# Varying a minibinder against a Streptomyces flavin reductase-like protein

The site on this target, a flavin reductase-like domain-containing protein from Streptomyces, poses a problem of mixed chemistry. Its strands place hydrocarbon side chains beside serine and threonine hydroxyls, while its loops present glycines, histidines and arginine. A binder has to cover the nonpolar surface while making up for any water it strips from polar groups.

Target sequence: MGELPAGVTVLTTMSPDGPMGMTTSAVTSLSMNPPMILACLTSTSTTLAGILSHGTFAINILTDAMTDTSDRFAHGPVLERFTAVPHRLVDGLPLLEDTAGAAICQVAATHPGGDHTILTATVTRTLHGEGSPLLRHRAAYRSIR

The starting binder has 68 residues in three helices: SSEEEYRAKLIEAAIRQGKVYIKFYKENGGDEFDRETAEEFLRVALYLAKDNPEVRKYIEELLSQLRN

Predicted structure:
């Protein structure tokens, strides 16, 4: 079952110290009814801690024009990642502008997975975007044409 | 039971996505990002399947495809 492309996403949430986010491709569909996702995140992730504290988060599907955004959310200091990155609030969550799409999720559960945490969530809202999704393979990013 | 059915769904989803990244790893000449992403899903699946030796053996075989 490889029908979902290996798209590059940024998970975003809100904290009392401001918006938080992290780049990941370790997100996949868990269920269609109800709609649910599964994510595998490093247990020490500051953004994961923010997601669990806030209770909701967004999945932002990046376009092939957003490789700089992908790198910024993979490596930069967590509270500085949104500096000069266009975003808007939807349902109290920071959603990145100009993405290929987004999903708003409610945390359902966490499960231990060693040094990673399995995060499961229900999808409560989807937002459509335009552009080709950013794929991550080889040493450089690649788009679905 | 419904708890066991739910755990099986988690295992299946993790294995499925791990296999997608194994395919990418092989197609992209051993790309480290593909290897790491595949391992993230498969190690989680392995942990969830701690009580099922046949599933664990299958997951270990998949993991071996990521080692050079």
């Amino acid at each position: 079952m490889g029908e979902l492309p290996a798209g590059v996403t940024v998970l975003t949430t809100m904290s009392p110290d401001g918006p938080m986010g992290m780049t990941t491709s370790a997100v996949t569909s868990l269920s269609m009814n109800p709609p649910m996702i599964l994510a595998c995140l490093t247990s020490t992730s500051t953004t994961l801690a923010g997601i669990l504290s806030h209770g909701t988060f967004a999945i932002n599907i990046l376009t092939d024009a957003m490789t700089d955004t992908s790198d910024r959310f993979a490596h930069g200091p967590v509270l500085e990642r949104f500096t000069a990155v266009p975003h808007r609030l939807v349902d109290g969550l920071p959603l990145l502008e100009d993405t290929a799409g987004a999903a708003i999720c409610q945390v359902a559960a966490t499960h231990p997975g060693g040094d990673h945490t399995i995060l499961t969530a229900t999808v409560t809202r989807t937002l459509h975007g335009e552009g080709s999704p950013l794929l991550r393979h080889r040493a450089a990013y690649r788009s679905i044409r | 039971s419904s708890e066991e059915e739910y755990r099986a769904k988690l295992i299946e989803a993790a294995i499925r996505q791990g296999k997608v990244y194994i395919k990418f790893y092989k197609e992209n000449g051993g790309d480290e990002f593909d290897r790491e992403t595949a391992e993230e899903f498969l190690r989680v699946a392995l942990y969830l399947a701690k009580d099922n030796p046949e599933v664990r053996k299958y997951i270990e075989e998949l993991l071996s495809q990521l080692r050079n």

Every structure and binding effect described here is computed, not measured. Each variant is compared with the baseline, the best design up to that point. Target residues are labelled as such, and all others belong to the binder.

## Gln17 to Arg, Phe33 to His, Val44 to Glu

Introducing Arg17, His33 and Glu44 together has a strongly negative predicted effect. In the baseline, Gln17 hydrogen-bonds to target Thr28, Phe33 lies against target Ser25 and Arg136, and Val44 meets target Cys40 and Ile118. The variant cannot be placed reliably, so its contacts are unknown. Burying a charge at position 44 is one plausible cost.

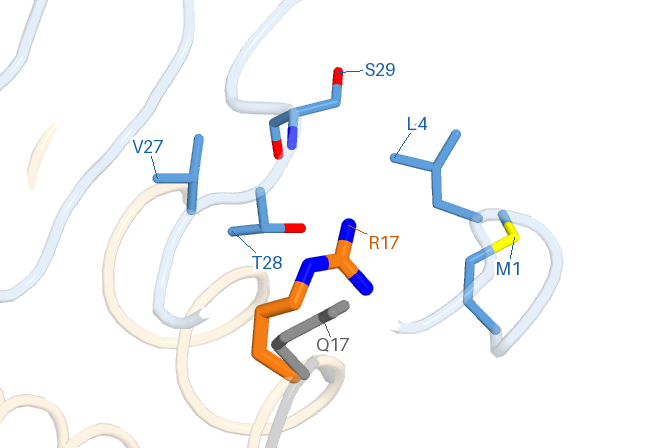
Gln17 to Arg, overlaid on the earlier pose near target Val27, Thr28 and Ser29, with the old side chain gray, the new one orange and target residues blue. Only one of the repeated predictions is pictured each time, with dashes for its possible hydrogen bonds; some don't hold up in repeat predictions, and the text doesn't count them.

## Ser64 to Ala

Changing Ser64 to Ala is predicted to be tolerated, with no clear gain, so the baseline stays. Neither side chain makes a lasting target contact from this position in helix 3, which probably explains the indifference.

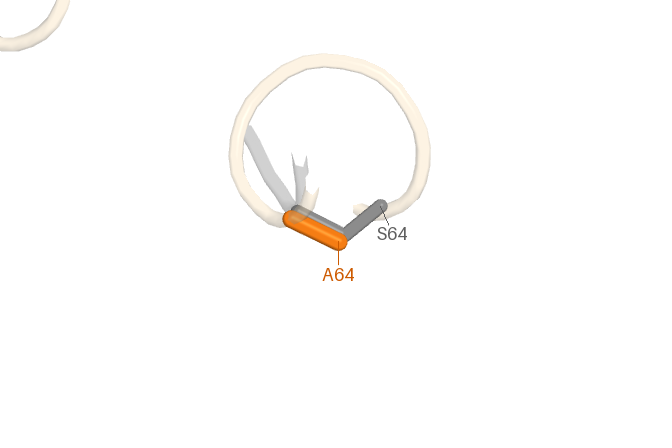
Ser64 to Ala, with no target residue near enough to draw.

## Ala14 to Leu, Tyr21 to Trp, Phe33 to His

The combination of Leu14, Trp21 and His33 is predicted to be strongly advantageous and becomes the baseline. In helix 1, Leu14 reaches target Leu38, where alanine has no stable contact. Tyr21 only grazes target Ala6 and Ser25, whereas the larger Trp21 rests against both and against target Arg136. In helix 2, His33 keeps the contact with target Arg136 but gives up target Ser25.

Elsewhere, Tyr6 gains target His111 and Phe41 loses target Leu38. Fuller packing along helix 1 is a reasonable explanation, although no single change can take the credit.

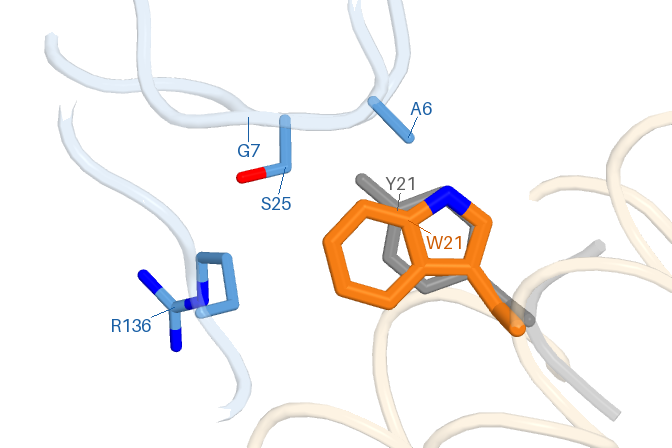
Tyr21 to Trp beside target Ala6, Gly7, Ser25 and Arg136.

## Tyr6 to Phe, Leu14 to Ile, Tyr47 to Arg

With Phe6, Ile14 and Arg47, the predicted effect is strongly negative, and the baseline holds. Beforehand, Tyr6 touches target His111, Leu14 touches target Leu38, and Tyr47 covers the target's Pro112, Gly113 and Gly114. No dependable bound arrangement emerges for the variant. A flexible, charged arginine may cover that proline and glycine stretch less well than a flat ring.

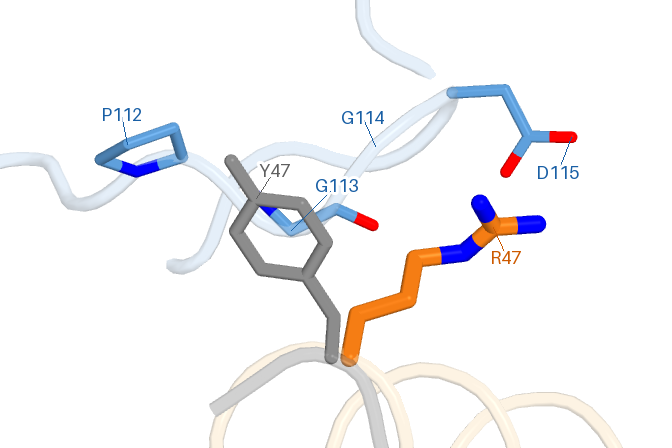
Tyr47 to Arg near target Pro112, Gly113, Gly114 and Asp115.

## Leu10 to Ser

Replacing Leu10 with Ser is predicted to be damaging, so leucine stays. From helix 1, Leu10 nestles against target Leu30 and His111, while serine only brushes target Leu30 and Leu38. Tyr6 also loses target His111, and Phe41 loses target Cys40. A short polar side chain appears to leave this largely nonpolar patch underfilled.

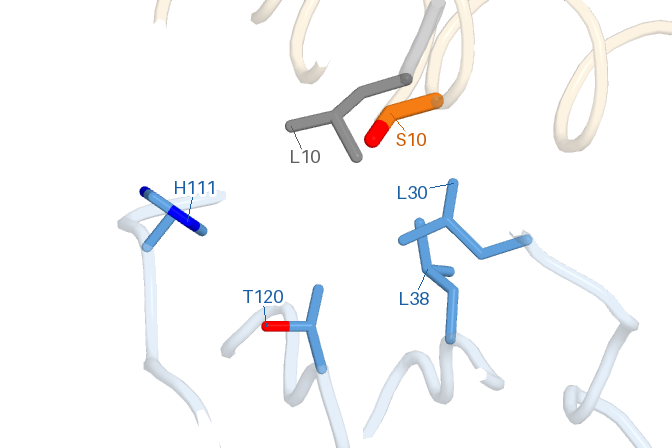
Leu10 to Ser among target Leu30, Leu38, His111 and Thr120.

## Thr37 to Ser, Tyr47 to Leu

Placing Ser37 and Leu47 in helix 2 has a large negative predicted effect, and neither is kept. Thr37 touches target Ser25, but serine, one methyl group smaller, holds no contact. Leu47 retains only target Gly113 of the three residues under the tyrosine ring, and Asn28 loses its packing against target His137. Both changes shrink the interface, so either could contribute.

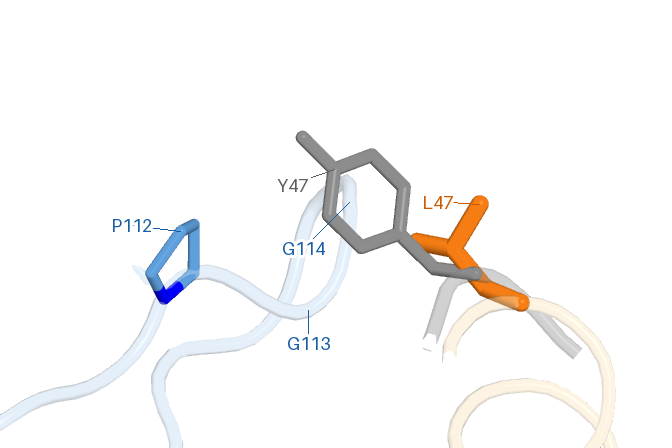
Tyr47 to Leu beside target Pro112, Gly113 and Gly114.

## Glu40 to Ile

On its own, Glu40 to Ile is predicted to be strongly advantageous, and it enters the baseline. Glutamate in helix 2 both touches and hydrogen-bonds to target His116. Isoleucine keeps the contact without the bond.

A carboxylate is costly to remove from water, and one hydrogen bond may not repay that cost. Isoleucine can lie against the histidine ring with no such penalty, which suggests that nonpolar coverage is worth more here than the bond.

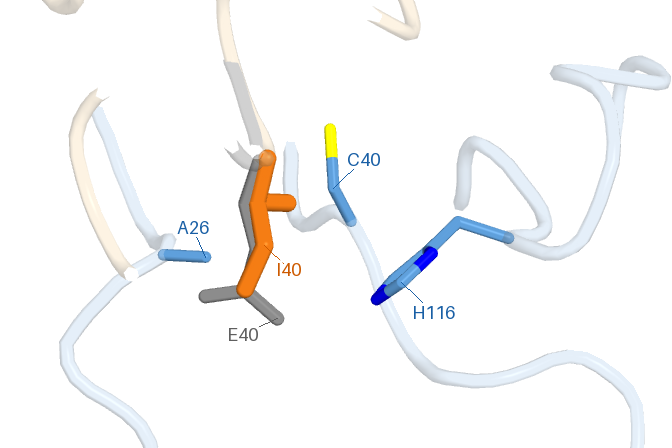
Glu40 to Ile near target Ala26, Cys40 and His116.

## Asn28 to His, Val44 to Thr

The predicted effect of His28 with Thr44 is negative, leaving the baseline unchanged. His28 preserves asparagine's packing and hydrogen bond with target His137 and adds a backbone hydrogen bond to it. Thr44, like valine, meets target Cys40 and Ile118, and Ile40 gains target Cys40. These contacts do not explain the decline, though threonine may pay for placing a hydroxyl on nonpolar surface.

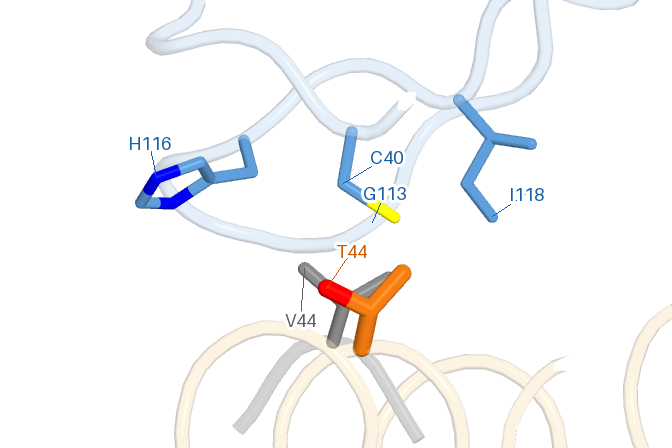
Val44 to Thr near target Cys40, Gly113, His116 and Ile118.

## Phe24 to Leu, His33 to Phe, Ser64 to Ala

A variant carrying Leu24, Phe33 and Ala64 has a negative predicted effect and is set aside. Phe24 in helix 1 spans target Ala6 and His137, but leucine reaches only the alanine. Phe33 stays against target Arg136 and replaces histidine's hydrogen bond to target Ser25 with simple packing. Asn28 gains a bond to the backbone of target Arg138. Since Ala64 makes no contact and is neutral alone, the cost probably lies at position 24, 33 or both.

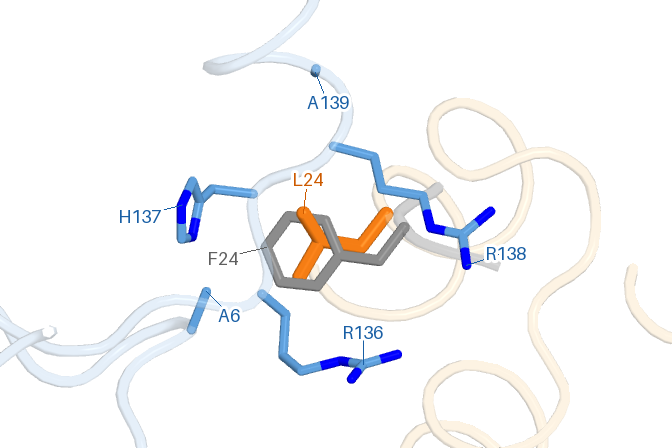
Phe24 to Leu near target Ala6, Arg136, His137 and Arg138.

## Tyr6 to Val, Thr37 to Gln

Together, Val6 and Gln37 have a positive predicted effect, and both are carried forward. Val6 keeps only a trace of tyrosine's contact with target His111. Gln37 touches target Ser25 as threonine does, and its longer side chain also hydrogen-bonds to the backbone of target Ala26.

Elsewhere, Asn28 gains a hydrogen bond to target Arg136, and His33 settles against target His137 and bonds to its backbone. The added polar contacts may outweigh the lost ring contact, though the two changes are not tested separately.

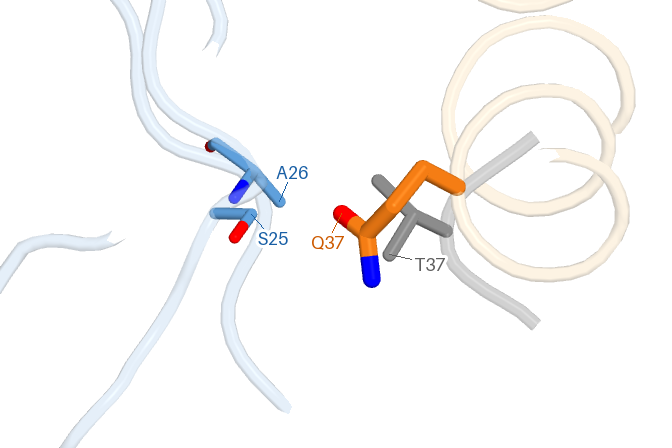
Thr37 to Gln beside target Ser25 and Ala26.

## Lys9 to Arg, His33 to Tyr, Phe41 to Arg

Bringing in Arg9, Tyr33 and Arg41 is predicted to be severely damaging, and the baseline stands. Arg9 loosens lysine's contact with target Leu30. Tyr33 exchanges target Arg136 and His137 for a hydrogen bond to target Ser25.

Phe41, in helix 2, covers target Ala26, Val27, Thr28 and Cys40. Arginine packs against only the first, while bonding to target Thr28 and the backbone of target Ser25. Gln17, Trp21 and Phe24 each lose a contact as well. The new hydrogen bonds seem a poor substitute for central packing.

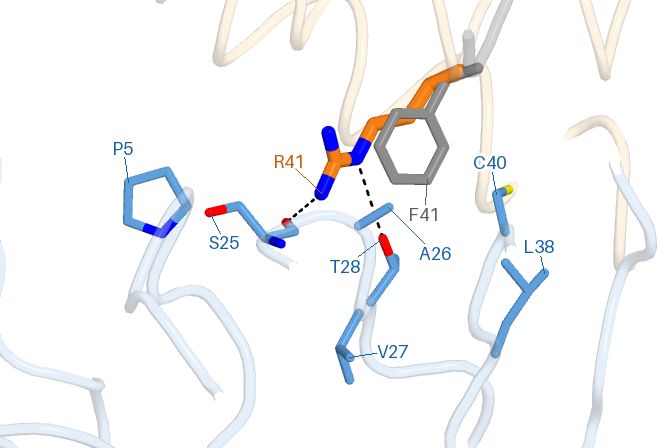
Phe41 to Arg among target Ser25, Ala26, Val27, Thr28 and Cys40.

## Asn28 to Tyr

For Asn28 to Tyr the predicted effect is negative, so asparagine remains. From helix 1 it touches and hydrogen-bonds to target Arg136, whereas tyrosine merely skims target His137 and Arg145. His33 also loses its hold on target His137. A compact amide seems to fit beside this loop better than a bulky ring.

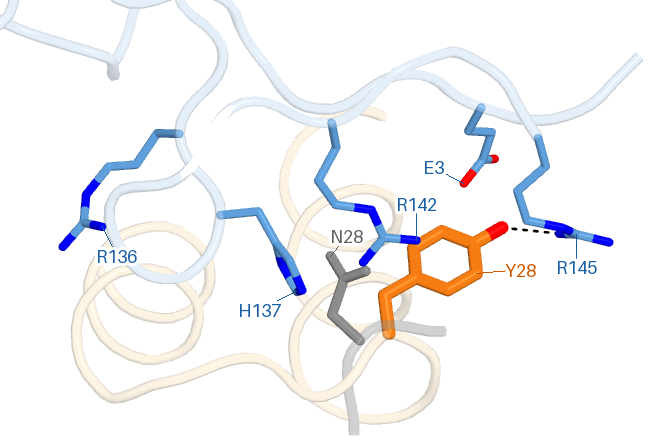
Asn28 to Tyr near target Arg136, His137 and Arg145.

## Leu10 to Ile, Gln17 to His, Val44 to Ser

The set of Ile10, His17 and Ser44 is predicted to be strongly damaging and is dropped. Ile10 keeps leucine's partners and adds target Thr120, and His17 preserves the hydrogen bond to target Thr28. Ser44 holds target Ile118 but loses target Cys40.

Leu14, Asp31 and Ile40 gain packing, but Trp21 leaves target Ser25, and target Arg136 loses both its hydrogen bond with Asn28 and its salt bridge with Asp31. Those losses and a small polar residue at position 44 are plausible causes that this variant cannot separate.

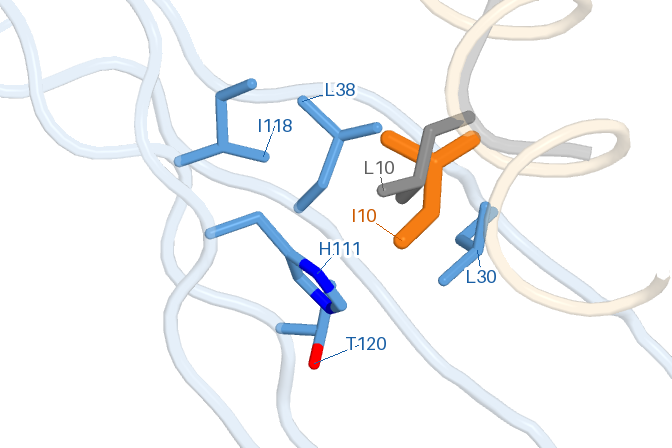
Leu10 to Ile among target Leu30, Leu38, His111 and Thr120.

## Ala13 to Glu, His33 to Tyr

Pairing Glu13 with Tyr33 gives a negative predicted effect, and neither is adopted. Ala13 in helix 1 lightly touches target Thr28, Ser29, Leu30 and Leu38, while glutamate brings a charged side chain against target Leu30. Tyr33 keeps target Arg136 and bonds to target Ser25 but abandons target His137.

Arg16 gains a bond to target Thr28, while Trp21 loses target Ala6 and Asn28 loses its bond to target Arg136. Either the charge beside a leucine or the disturbed loop contacts could be responsible.

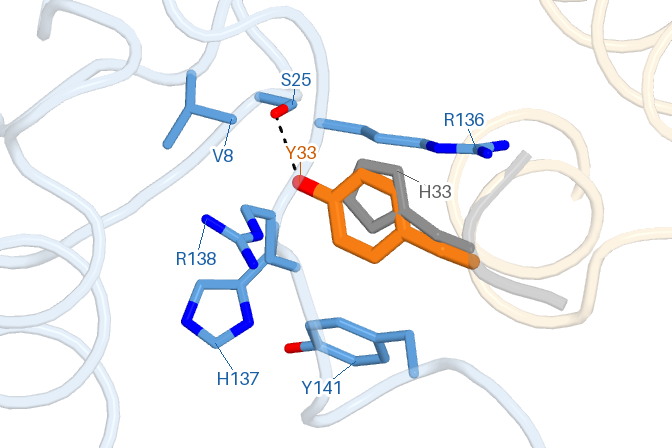
His33 to Tyr near target Ser25, Arg136 and His137.

## Gln37 to Arg

The single change of Gln37 to Arg has a strongly negative predicted effect, so glutamine is retained. Arginine still touches target Ser25 and now hydrogen-bonds to it, but the bond to the backbone of target Ala26 disappears. So do the bond from Asn28 to target Arg136 and the contacts of His33 with target His137. Arginine's length or charge may be incompatible with this polar network.

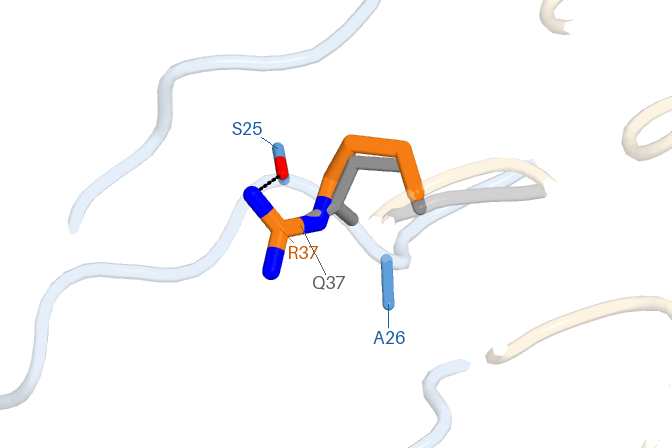
Gln37 to Arg beside target Ser25 and Ala26.

## Leu14 to Tyr, Phe24 to Val, His33 to Ser

Combining Tyr14, Val24 and Ser33 is predicted to be severely damaging, and the baseline is kept. There, Leu14 meets target Leu38, Phe24 meets target Ala6, and His33 engages target Arg136 and His137. The variant's placement is too uncertain to read contacts from, so crowding at position 14 and gaps at 24 and 33 remain conjecture.

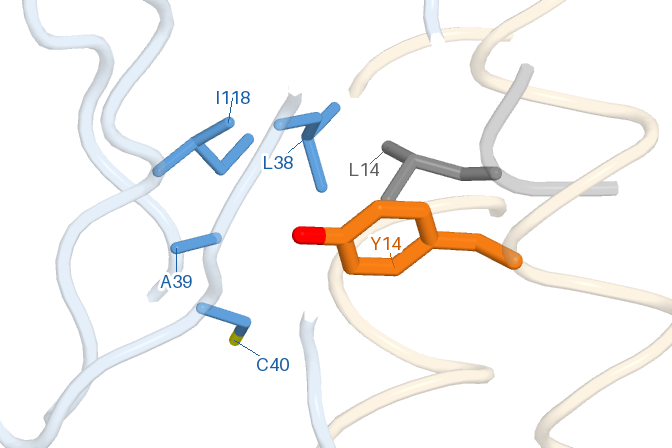
Leu14 to Tyr near target Leu38, Cys40 and Ile118.

## Leu10 to Gln

Exchanging Leu10 for Gln produces a large negative predicted effect, and leucine again stays. Glutamine keeps target His111, hydrogen-bonds to it, and trades target Leu30 for target Leu38. Farther away, Asn28, Asp31 and His33 lose polar links to target Arg136 and His137. Taken with the serine variant, this suggests that position 10 needs nonpolar character as well as reach.

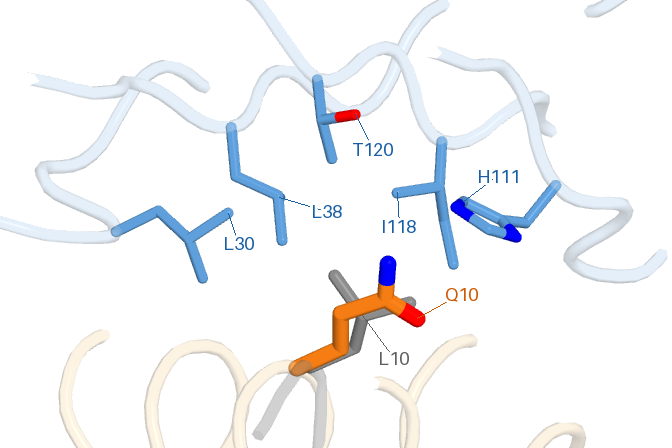
Leu10 to Gln among target Leu30, Leu38 and His111.

## Glu12 to Lys

Reversing a charge with Glu12 to Lys is predicted to be essentially neutral, and the change is not carried forward. Neither residue engages the target steadily from this helix 1 position. Arg16 gains a hydrogen bond to target Thr28 while His33 loses target His137, which suggests that this loop contact can lapse without a net penalty.

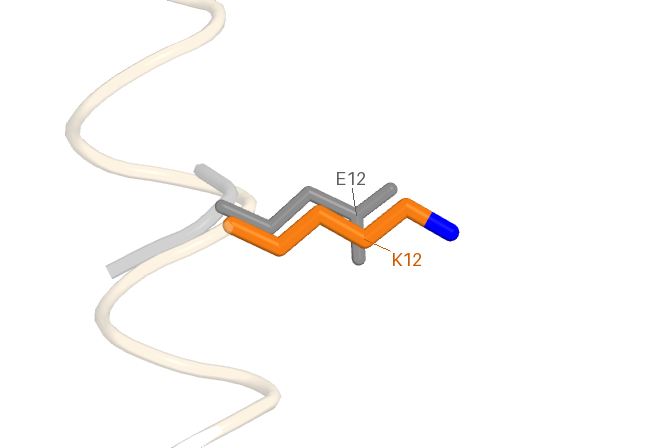
Glu12 to Lys, with no target residue close enough to show.

## Val6 to Glu, Phe24 to Ile, Phe41 to Ala

The predicted effect of Glu6, Ile24 and Ala41 is strongly negative, and none is kept. Glu6 touches target His111 more fully than valine, and Ile24 shifts from target Ala6 to target His137. Ala41 loses all of phenylalanine's contacts, and Gln17, Asn28 and His33 lose their baseline hydrogen bonds, although His33 finds a new one to target Arg136. A hollow at position 41 is a likely contributor.

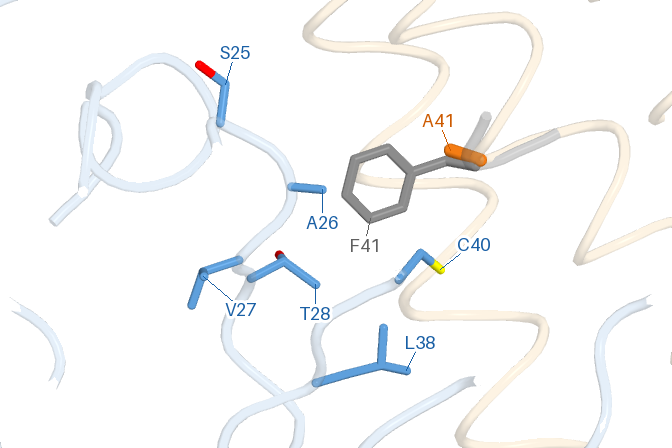
Phe41 to Ala among target Ala26, Val27, Thr28 and Cys40.

## The resulting design and what the target favors

The best design overall carries Tyr6 to Val, Ala14 to Leu, Tyr21 to Trp, Phe33 to His, Thr37 to Gln and Glu40 to Ile. Its predicted binding is far better than that of the starting binder, and its interface is modelled with confidence.

Final sequence: SSEEEVRAKLIEALIRQGKVWIKFYKENGGDEHDREQAEIFLRVALYLAKDNPEVRKYIEELLSQLRN

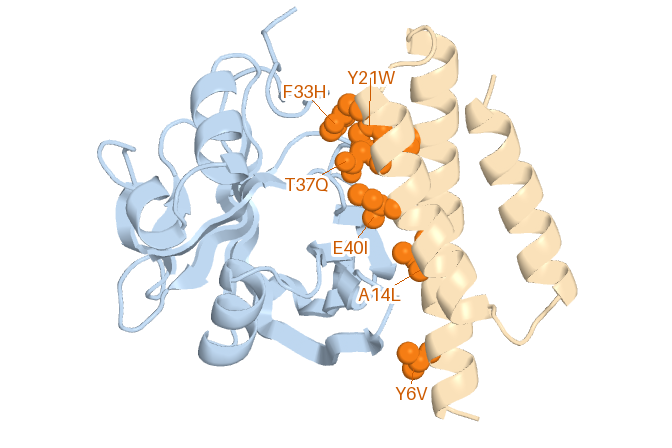
The whole final complex, with the target pale blue, the binder pale orange and side chains that differ from the start as orange spheres.

The predictions favor a broad nonpolar face built from helices 1 and 2. Leu10 and Leu14 cover target Leu30, His111 and Leu38, while Phe41, Val44 and Leu48 cover target Ala26 through Thr28, Cys40 and Ile118. Ile40 lies against target His116. Single changes support aliphatic side chains at positions 10 and 40. Support for leucine at 14, valine at 44 and aromatic rings at 21, 24, 41 and 47 comes from combined changes and is less certain.

Around that face, the predictions favor polar groups of suitable length: Gln17 at target Thr28, Gln37 at the backbone of target Ala26, and Asn28, Asp31 and His33 at the target loop bearing Arg136 and His137. Positions 12 and 64 make no steady contact and tolerate the changes tried.

The predictions argue against serine or glutamine at position 10, tyrosine at 28 and arginine at 37. More tentatively, they disfavor polar residues at 44 and removing the rings at 24, 41 or 47. They also discourage trading nonpolar packing for a hydrogen bond: at both positions 10 and 40, the hydrocarbon side chain is predicted to bind better than the polar one that bonds to a target histidine.